The target, an abasic site processing protein from Protochlamydia: MCGRFTLTAEAINLSERFEIPLKEFTWLPRFNIAPSQSCLTIFIENQQRQIDSMVWGLIPHWSKEKRPNYQMINVRSETLKSKPSFQNLFKTRRCLIPADGFFEWKATNSGKIPFRIALKNGDLFVFAGIWDIWKDKNGEEIKSFAILTTASNSVVNPIHNRMPVILQKTDEAMWLNSSNQNALEQILQKTYPSNEIISYEVSNIVNFWKNDYPICIQPI

The starting minibinder, 65 residues long: MLTKEELEQIFFEIEMKYYEFRDELQDLALENGLEDSDEVQELFRSLYRMMDKVEKLFDKLLEQL

Predicted starting complex, target first:
């Protein structure tokens, strides 16, 4: 399960990479982003490309009660179009989640070993996601997202059998804007190239979600 | 006597099991079209409340260190 990631870039680097003015968002580097936290997302709303914070843990608009009681942090891309609960979100509420790495834990006989997975060149990338708006009992709106997952590639597979859907740069605009469902499905069928990513062991300091420090991403 | 690091590791192991369990239940509910049923939503609400109590217990234990 993809349950932790990083976005260690400064706001200026995010502004340049995603071509969004600095005045439209704030960001400080994060080294251990966990579920239920607010994360930067890029999405289309009112026919305009936006960057804003959303809660990691999808609360569908049809949820009858409190937001915490049915939060989805991941959704399998393989089931996305076939489930009525996700069909409309796949059609109209896709998003990008900026990141520069994620964590997975390898199970061993003596415990779980944390690894960070990132691009070889250290560049920013995005996860593919879906999002929704839920209204609480006071009419306040909550925007939330889930990260799509897929079968792991050859770099990640020794650690865990699932990985987040990482988009190639050339697919980002289509993922956000396209109404062509077949093109979107072809994007989800791509496996991110194993020769462009690395994994390395990190300190178990990352295990506790409150430990949000540069040491979490240092190789050991 | 447990150190701060040992308590944090114990909490991590509980948290990982909690999310793994939730993921399996979520998949089962989705596979069977039950995700919107009152029983499934009540189950997830109960799981959330249980984990909230676990977090509060760990906060108290950490304060003693």
């Amino acid at each position: 399960m993809c349950g932790r990631f990083t976005l260690t870039a400064e706001a200026i680097n995010l502004s340049e990479r995603f071509e969004i003015p600095l005045k439209e968002f704030t960001w400080l580097p994060r080294f251990n982003i966990a579920p239920s936290q607010s994360c930067l997302t890029i999405f289309i709303e009112n026919q305009q490309r936006q960057i804003d914070s959303m809660v990691w843990g999808l609360i569908p608009h049809w949820s009858k009660e409190k937001r915490p009681n049915y939060q989805m942090i991941n959704v399998r891309s393989e089931t996305l179009k076939s489930k009525p609960s996700f069909q409309n979100l796949f059609k109209t509420r896709r998003c990008l989640i900026p990141a520069d790495g994620f964590f997975e834990w390898k199970a061993t006989n003596s415990g779980k070993i944390p690894f960070r997975i990132a691009l070889k060149n250290g560049d920013l990338f995005v996860f593919a996601g879906i999002w929704d708006i839920w209204k609480d009992k006071n009419g306040e709106e909550i925007k939330s997202f889930a990260i799509l997952t897929t079968a792991s590639n050859s770099v990640v597979n020794p650690i865990h059998n699932r990985m987040p859907v990482i988009l190639q740069k050339t697919d980002e605009a289509m993922w956000l804007n396209s109404s062509n469902q077949n093109a979107l499905e072809q994007i989800l069928q791509k496996t991110y190239p194993s020769n462009e990513i690395i994994s390395y062991e990190v300190s178990n300091i990352v295990n506790f979600w409150k430990n949000d420090y540069p040491i979490c991403i240092q190789p050991i | 006597m447990l150190t701060k690091e040992e308590l944090e590791q114990i909490f991590f192991e509980i948290e990982m099991k909690y999310y793994e369990f939730r993921d399996e239940l979520q998949d089962l509910a989705l596979e069977n079209g039950l995700e919107d049923s009152d029983e499934v939503q009540e189950l997830f609400r109960s799981l959330y409340r249980m984990m909230d109590k676990v977090e509060k217990l760990f906060d108290k234990l950490l304060e003693q260190l």

The site ran from the target's Trp105, Asn207, Phe208 and Trp209, past Met1 and Arg4, to the loop carrying Trp62 through Ile73 and the nearby Arg76, Lys83 and Phe86. The binder met it with two helices and the loop between them. All structures and outcomes here came from prediction, and none was measured.

The first variant changed binder phenylalanine 12 to isoleucine, and it ranked worse than the starting design. Both side chains packed against the target's Trp105 and Asn207. With the partners unchanged, the likely difference was shape, since a flat ring can cover a tryptophan more fully than a short, branched chain.

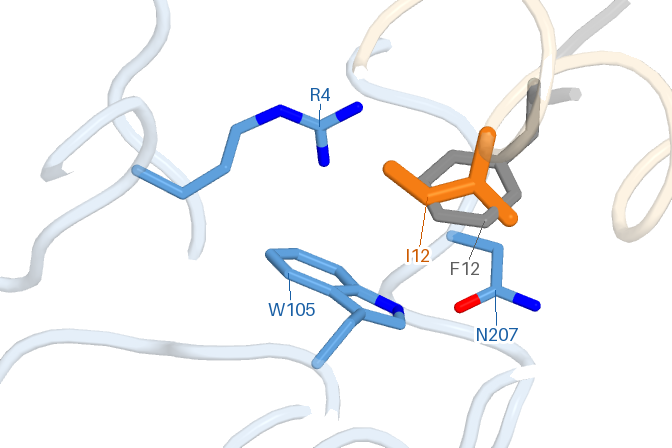
Phenylalanine 12 to isoleucine near Arg4, Trp105 and Asn207, with the old side chain gray, the new one orange and target residues blue. Throughout, dashed lines are the polar contacts of just the one model drawn; the text follows the consensus of the predictions, so the two can differ.

Swapping leucine 30 to glutamate and aspartate 36 to proline was computed to be unfavorable. Binder Leu30 had rested on the target's Phe86 and made a backbone hydrogen bond to Lys83. Glutamate traded both for packing and a salt bridge with Lys83, while proline gave up the aspartate's contact with target Trp62. The new charge pair may not have repaid the lost packing, though either swap could have been responsible.

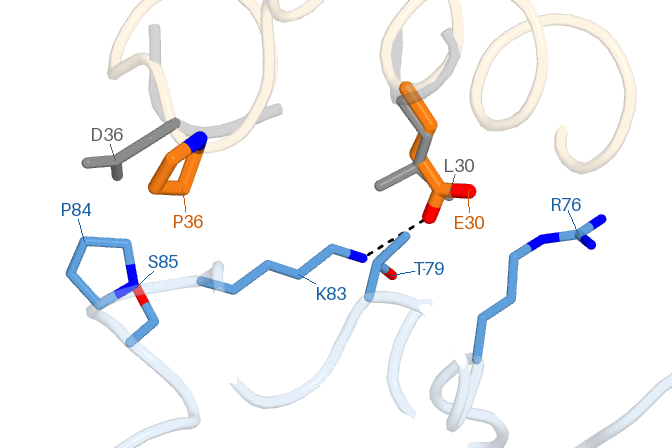
Leucine 30 to glutamate and aspartate 36 to proline near target Lys83, Pro84 and Ser85, with the old binder laid onto the new pose.

A variant with glutamate 35 to lysine and aspartate 36 to glutamine ranked far worse. Binder Glu35 had lain against the target's Trp62 and Tyr70 and hydrogen-bonded to Ser85, with Asp36 also on Trp62. The variant could not be placed reliably, so its contacts were unknown. Removing two negative charges and adding a positive one may have unsettled this loop's fit.

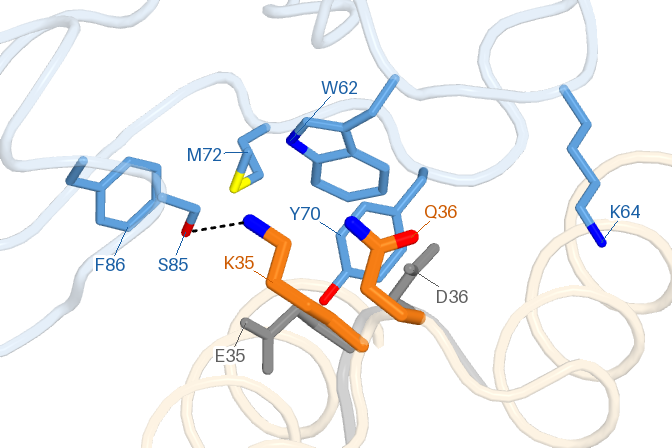
Glutamate 35 to lysine and aspartate 36 to glutamine, with target Trp62, Tyr70 and Ser85.

The calculation disfavored phenylalanine 12 to glutamine combined with tyrosine 48 to phenylalanine. Binder Gln12 still reached the target's Trp105 and Asn207, while the ring at 48 moved from target Pro68 to Asn69. The result fitted a preference for a ring at 12, although the second swap clouded that reading.

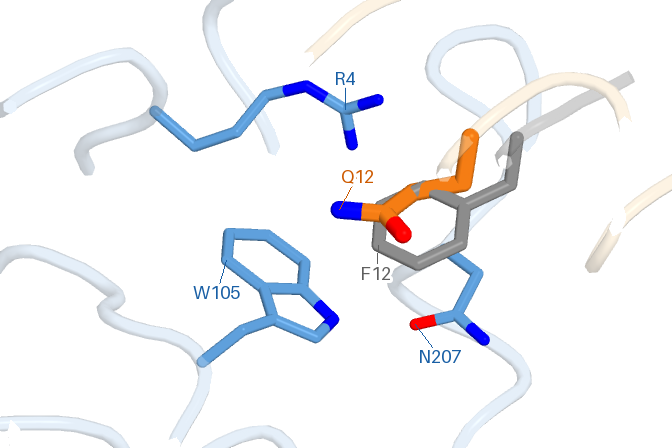
Phenylalanine 12 to glutamine beside target Arg4, Trp105 and Asn207.

Glutamine 41 to isoleucine ranked better and became the running best. The glutamine, on the binder's second helix, had only grazed the target's Trp62, Lys64, Glu65 and Asn69. Isoleucine settled against target Tyr70, which suggested that this ring offered a useful surface for a nonpolar side chain.

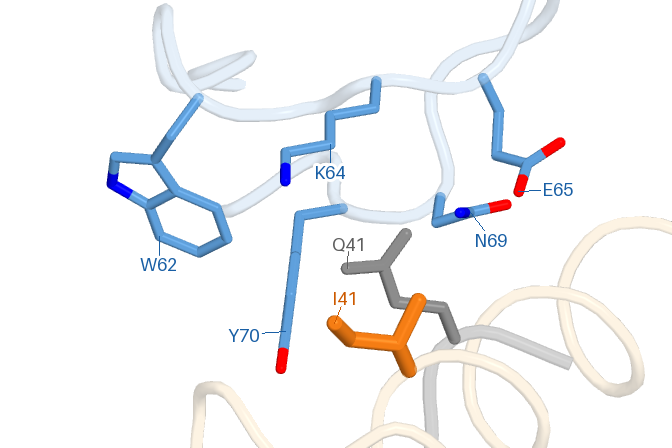
Glutamine 41 to isoleucine among target Trp62, Lys64, Glu65, Asn69 and Tyr70.

Aspartate 23 to glutamate left the ranking about level and was not kept. The longer side chain packed on the target's Met1, which aspartate had only brushed, but binder Asp27 stopped packing on target Arg76. The two small changes may have canceled.

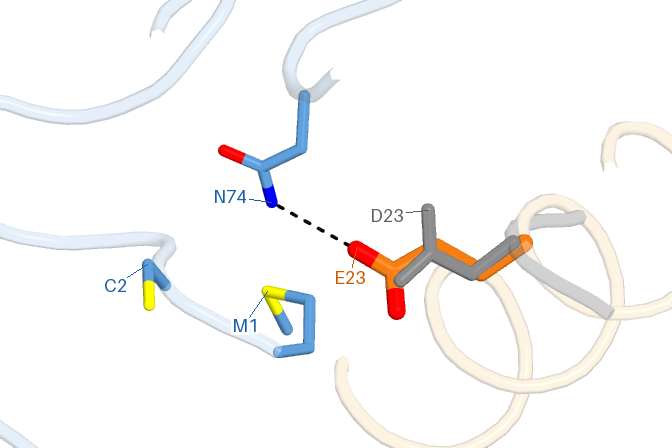
Aspartate 23 to glutamate near target Met1, Cys2 and Asn74.

Phenylalanine 11 to lysine was computed to be strongly unfavorable. The ring had nestled against the target's Phe208 and Trp209, and lysine hardly reached either. Binder Glu15 also lost its salt bridge to target Arg4, and binder Met16 left target Lys112. Aromatic packing at 11 appeared to steady this whole stretch of the first helix.

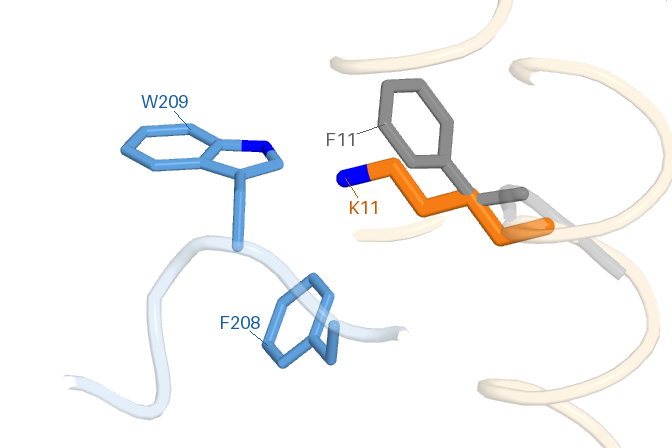
Phenylalanine 11 to lysine facing target Phe208 and Trp209.

Glutamate 8 to glutamine together with phenylalanine 11 to tyrosine was favored, and both swaps joined the running best. Binder Gln8 lay on the target's Phe208 as glutamate had, and Tyr11 kept a ring against Phe208 and Trp209. These unchanged contacts did not explain the gain. Removing a charge beside an aromatic surface might have helped, but neither swap was tried alone.

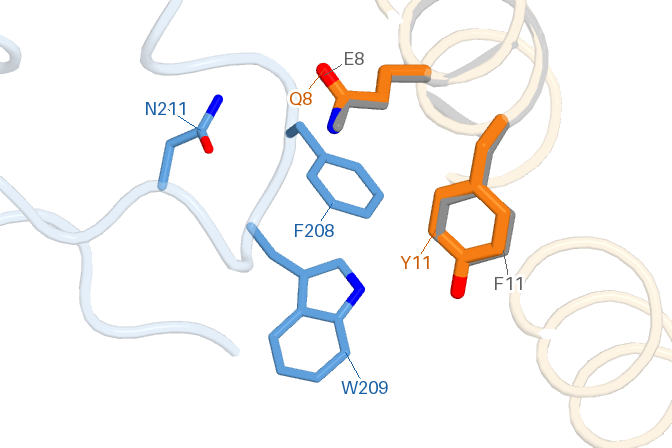
Glutamate 8 to glutamine and phenylalanine 11 to tyrosine, with target Phe208, Trp209 and Asn211.

Next came glutamate 31 to aspartate with tyrosine 48 to lysine, a pair that ranked better and was carried forward. In the preceding running best, binder Tyr48 had hydrogen-bonded to the target's Arg67 and packed on Arg67 and Gln71. Lysine merely skimmed Gln71, and binder Asp31 lost the glutamate's faint contact with target Lys83. The interface offered no clear reason for the improvement, and neither swap could be credited separately.

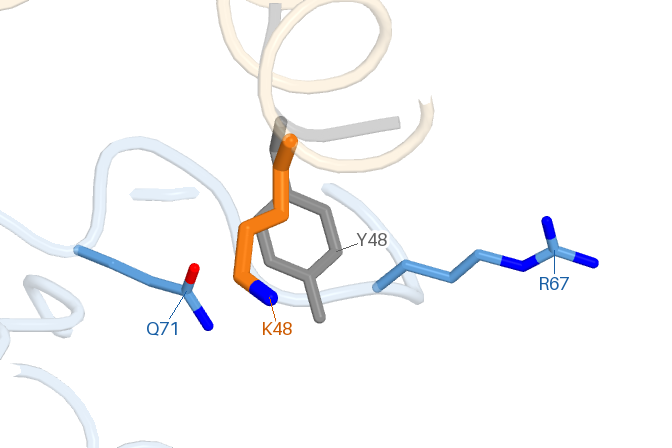
Tyrosine 48 to lysine near target Arg67 and Gln71.

Tyrosine 19 to leucine plus aspartate 36 to lysine made little difference, and the running best stood. Binder Tyr19 had covered the target's Met1, Pro35 and Ile73, all of which leucine touched only lightly. Binder Lys36 lay against target Trp62, where the aspartate by then made little contact.

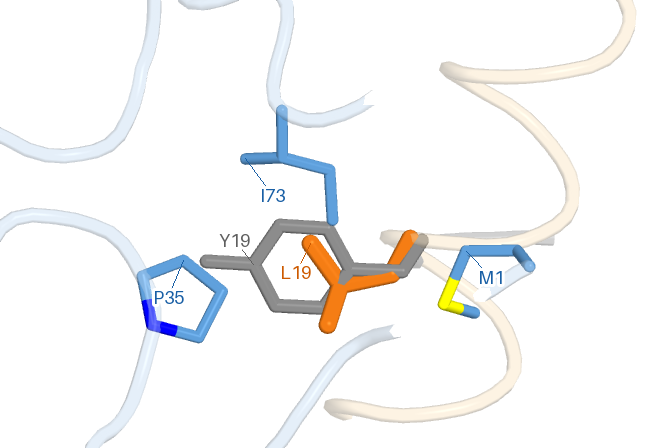
Tyrosine 19 to leucine beside target Met1, Pro35 and Ile73.

Paired instead with methionine 50 to phenylalanine, tyrosine 19 to leucine again ranked about the same and was set aside. Binder Leu19 packed on the target's Met1 alone, and neither residue at 50 had a lasting target contact. This nonpolar patch seemed to tolerate a smaller hydrophobic partner.

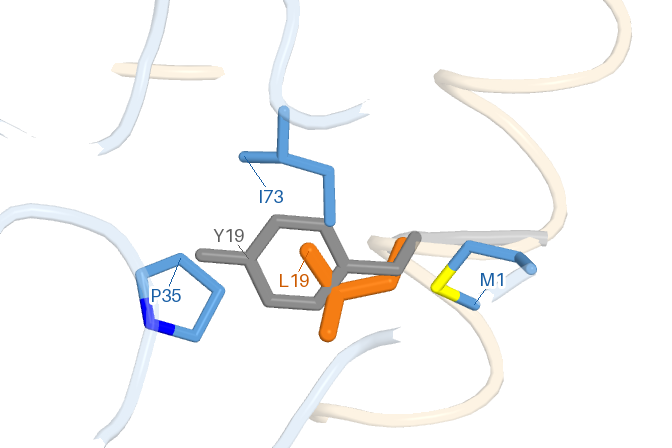
Tyrosine 19 to leucine, with target Met1, Pro35 and Ile73.

Phenylalanine 12 to leucine with isoleucine 41 to lysine was heavily disfavored. Binder Leu12 remained on the target's Trp105 and Asn207, while Lys41 abandoned target Asn69 and Tyr70 for a salt bridge with Glu65. Binder Glu20 also lost its salt bridge to target Lys112. The swaps removed both the ring at 12 and the nonpolar contact at 41, and both losses plausibly mattered.

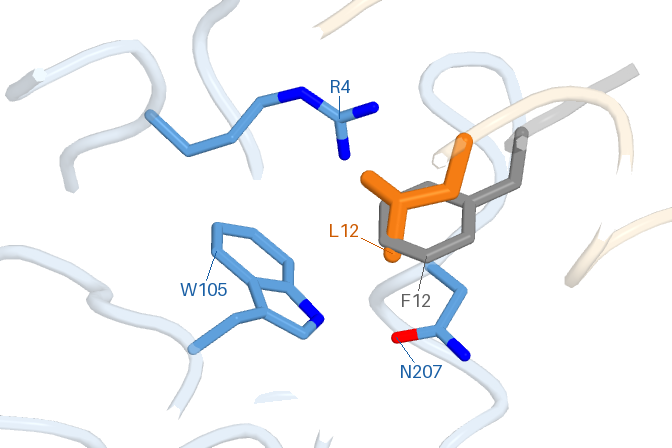
Phenylalanine 12 to leucine against target Arg4, Trp105 and Asn207.

Changing both aspartate 27 and glutamate 35 to proline ranked far worse. Binder Asp27's packing and salt bridge with the target's Arg76 disappeared, as did Glu35's hydrogen bonds to target Tyr70 and Ser85. Proline has neither a charge nor a backbone amide hydrogen, and at 27 it may also have strained the first helix.

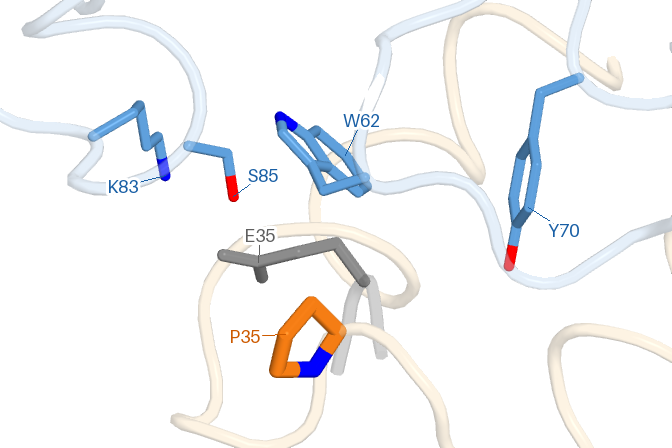
Glutamate 35 to proline near target Trp62, Tyr70, Lys83 and Ser85.

Glutamine 26 to glutamate with lysine 48 to leucine was computed to be unfavorable. Binder Glu26 stayed on the target's Met72 and reached Tyr70, but lost the hydrogen bond to the backbone of Asn74. Glutamine can donate such a bond and charged glutamate cannot, which offered one explanation. Binder Leu48 gained contact with target Asn69, though its share in the outcome was unclear.

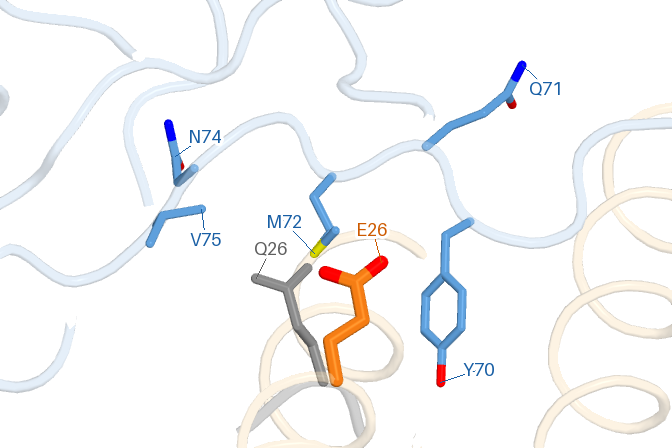
Glutamine 26 to glutamate beside target Tyr70, Met72 and Asn74.

On its own, aspartate 36 to lysine was computed to be roughly neutral and was not adopted. Lysine again leaned on the target's Trp62, and binder Asp31 gained a salt bridge to target Lys83. Position 36 evidently tolerated either charge, hinting that the earlier drop with Lys35 and Gln36 owed more to position 35.

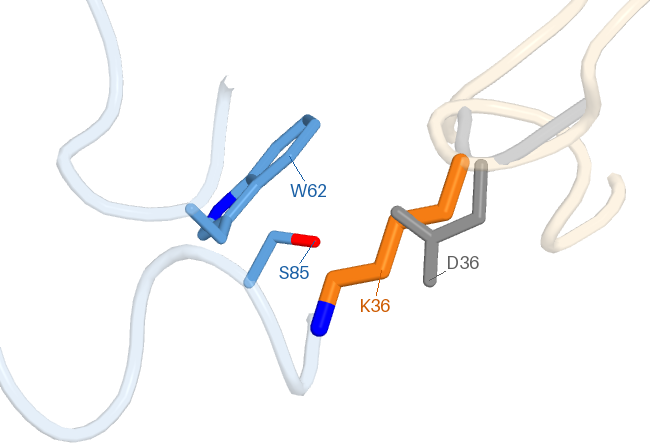
Aspartate 36 to lysine near target Trp62 and Ser85.

Tyrosine 19 to glutamate with glutamate 20 to tyrosine ranked worse. Neither new side chain kept a steady hold on the target, so the packing on its Met1, Pro35 and Ile73 and the salt bridge to Lys112 were gone. Binder Arg22 also lost its hydrogen bonds to the backbone of target Tyr70 and Gln71. A charge probably suited the nonpolar patch less well than leucine had, though the swap at 20 could also account for the drop.

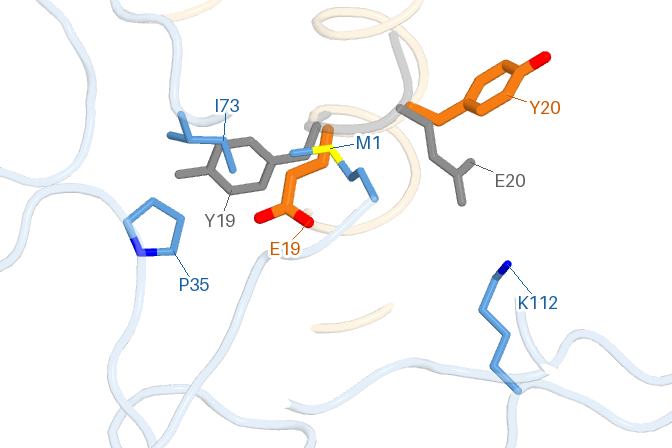
Tyrosine 19 to glutamate and glutamate 20 to tyrosine, with target Met1, Pro35, Ile73 and Lys112.

The best design overall carried Gln8, Tyr11, Asp31, Ile41 and Lys48. It ranked far better than the start and had a confidently predicted interface.

Its sequence: MLTKEELQQIYFEIEMKYYEFRDELQDLALDNGLEDSDEVIELFRSLKRMMDKVEKLFDKLLEQL

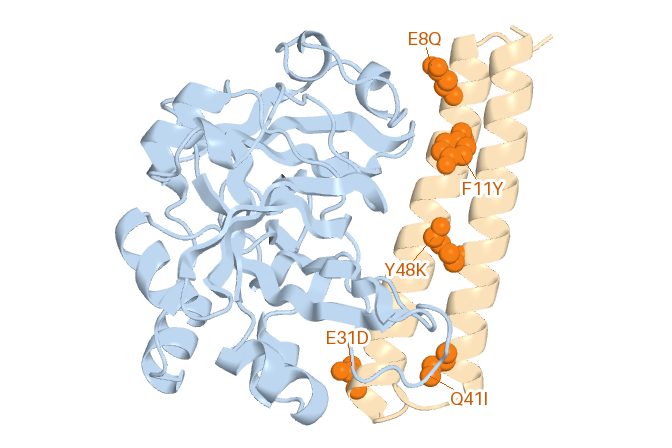
The whole final complex, with the target pale blue, the binder pale orange and side chains that differ from the start as orange spheres.

For this target, the predictions favored aromatic rings at binder positions 11 and 12, against the target's Phe208, Trp209 and Trp105, and a nonpolar side chain at 41 against its Tyr70. Binder position 19 accepted tyrosine or leucine, while 23 and 36 tolerated the swaps tried alone there.

Evidence from paired swaps supported keeping binder Leu30 on target Phe86, Gln26 as a hydrogen-bond partner for the Asn74 backbone, and acidic residues at 20, 27 and 35 facing Lys112, Arg76 and Ser85. The calculation disfavored losing either ring, introducing prolines at 27 and 35 together, and variants that traded nonpolar packing for a new salt bridge.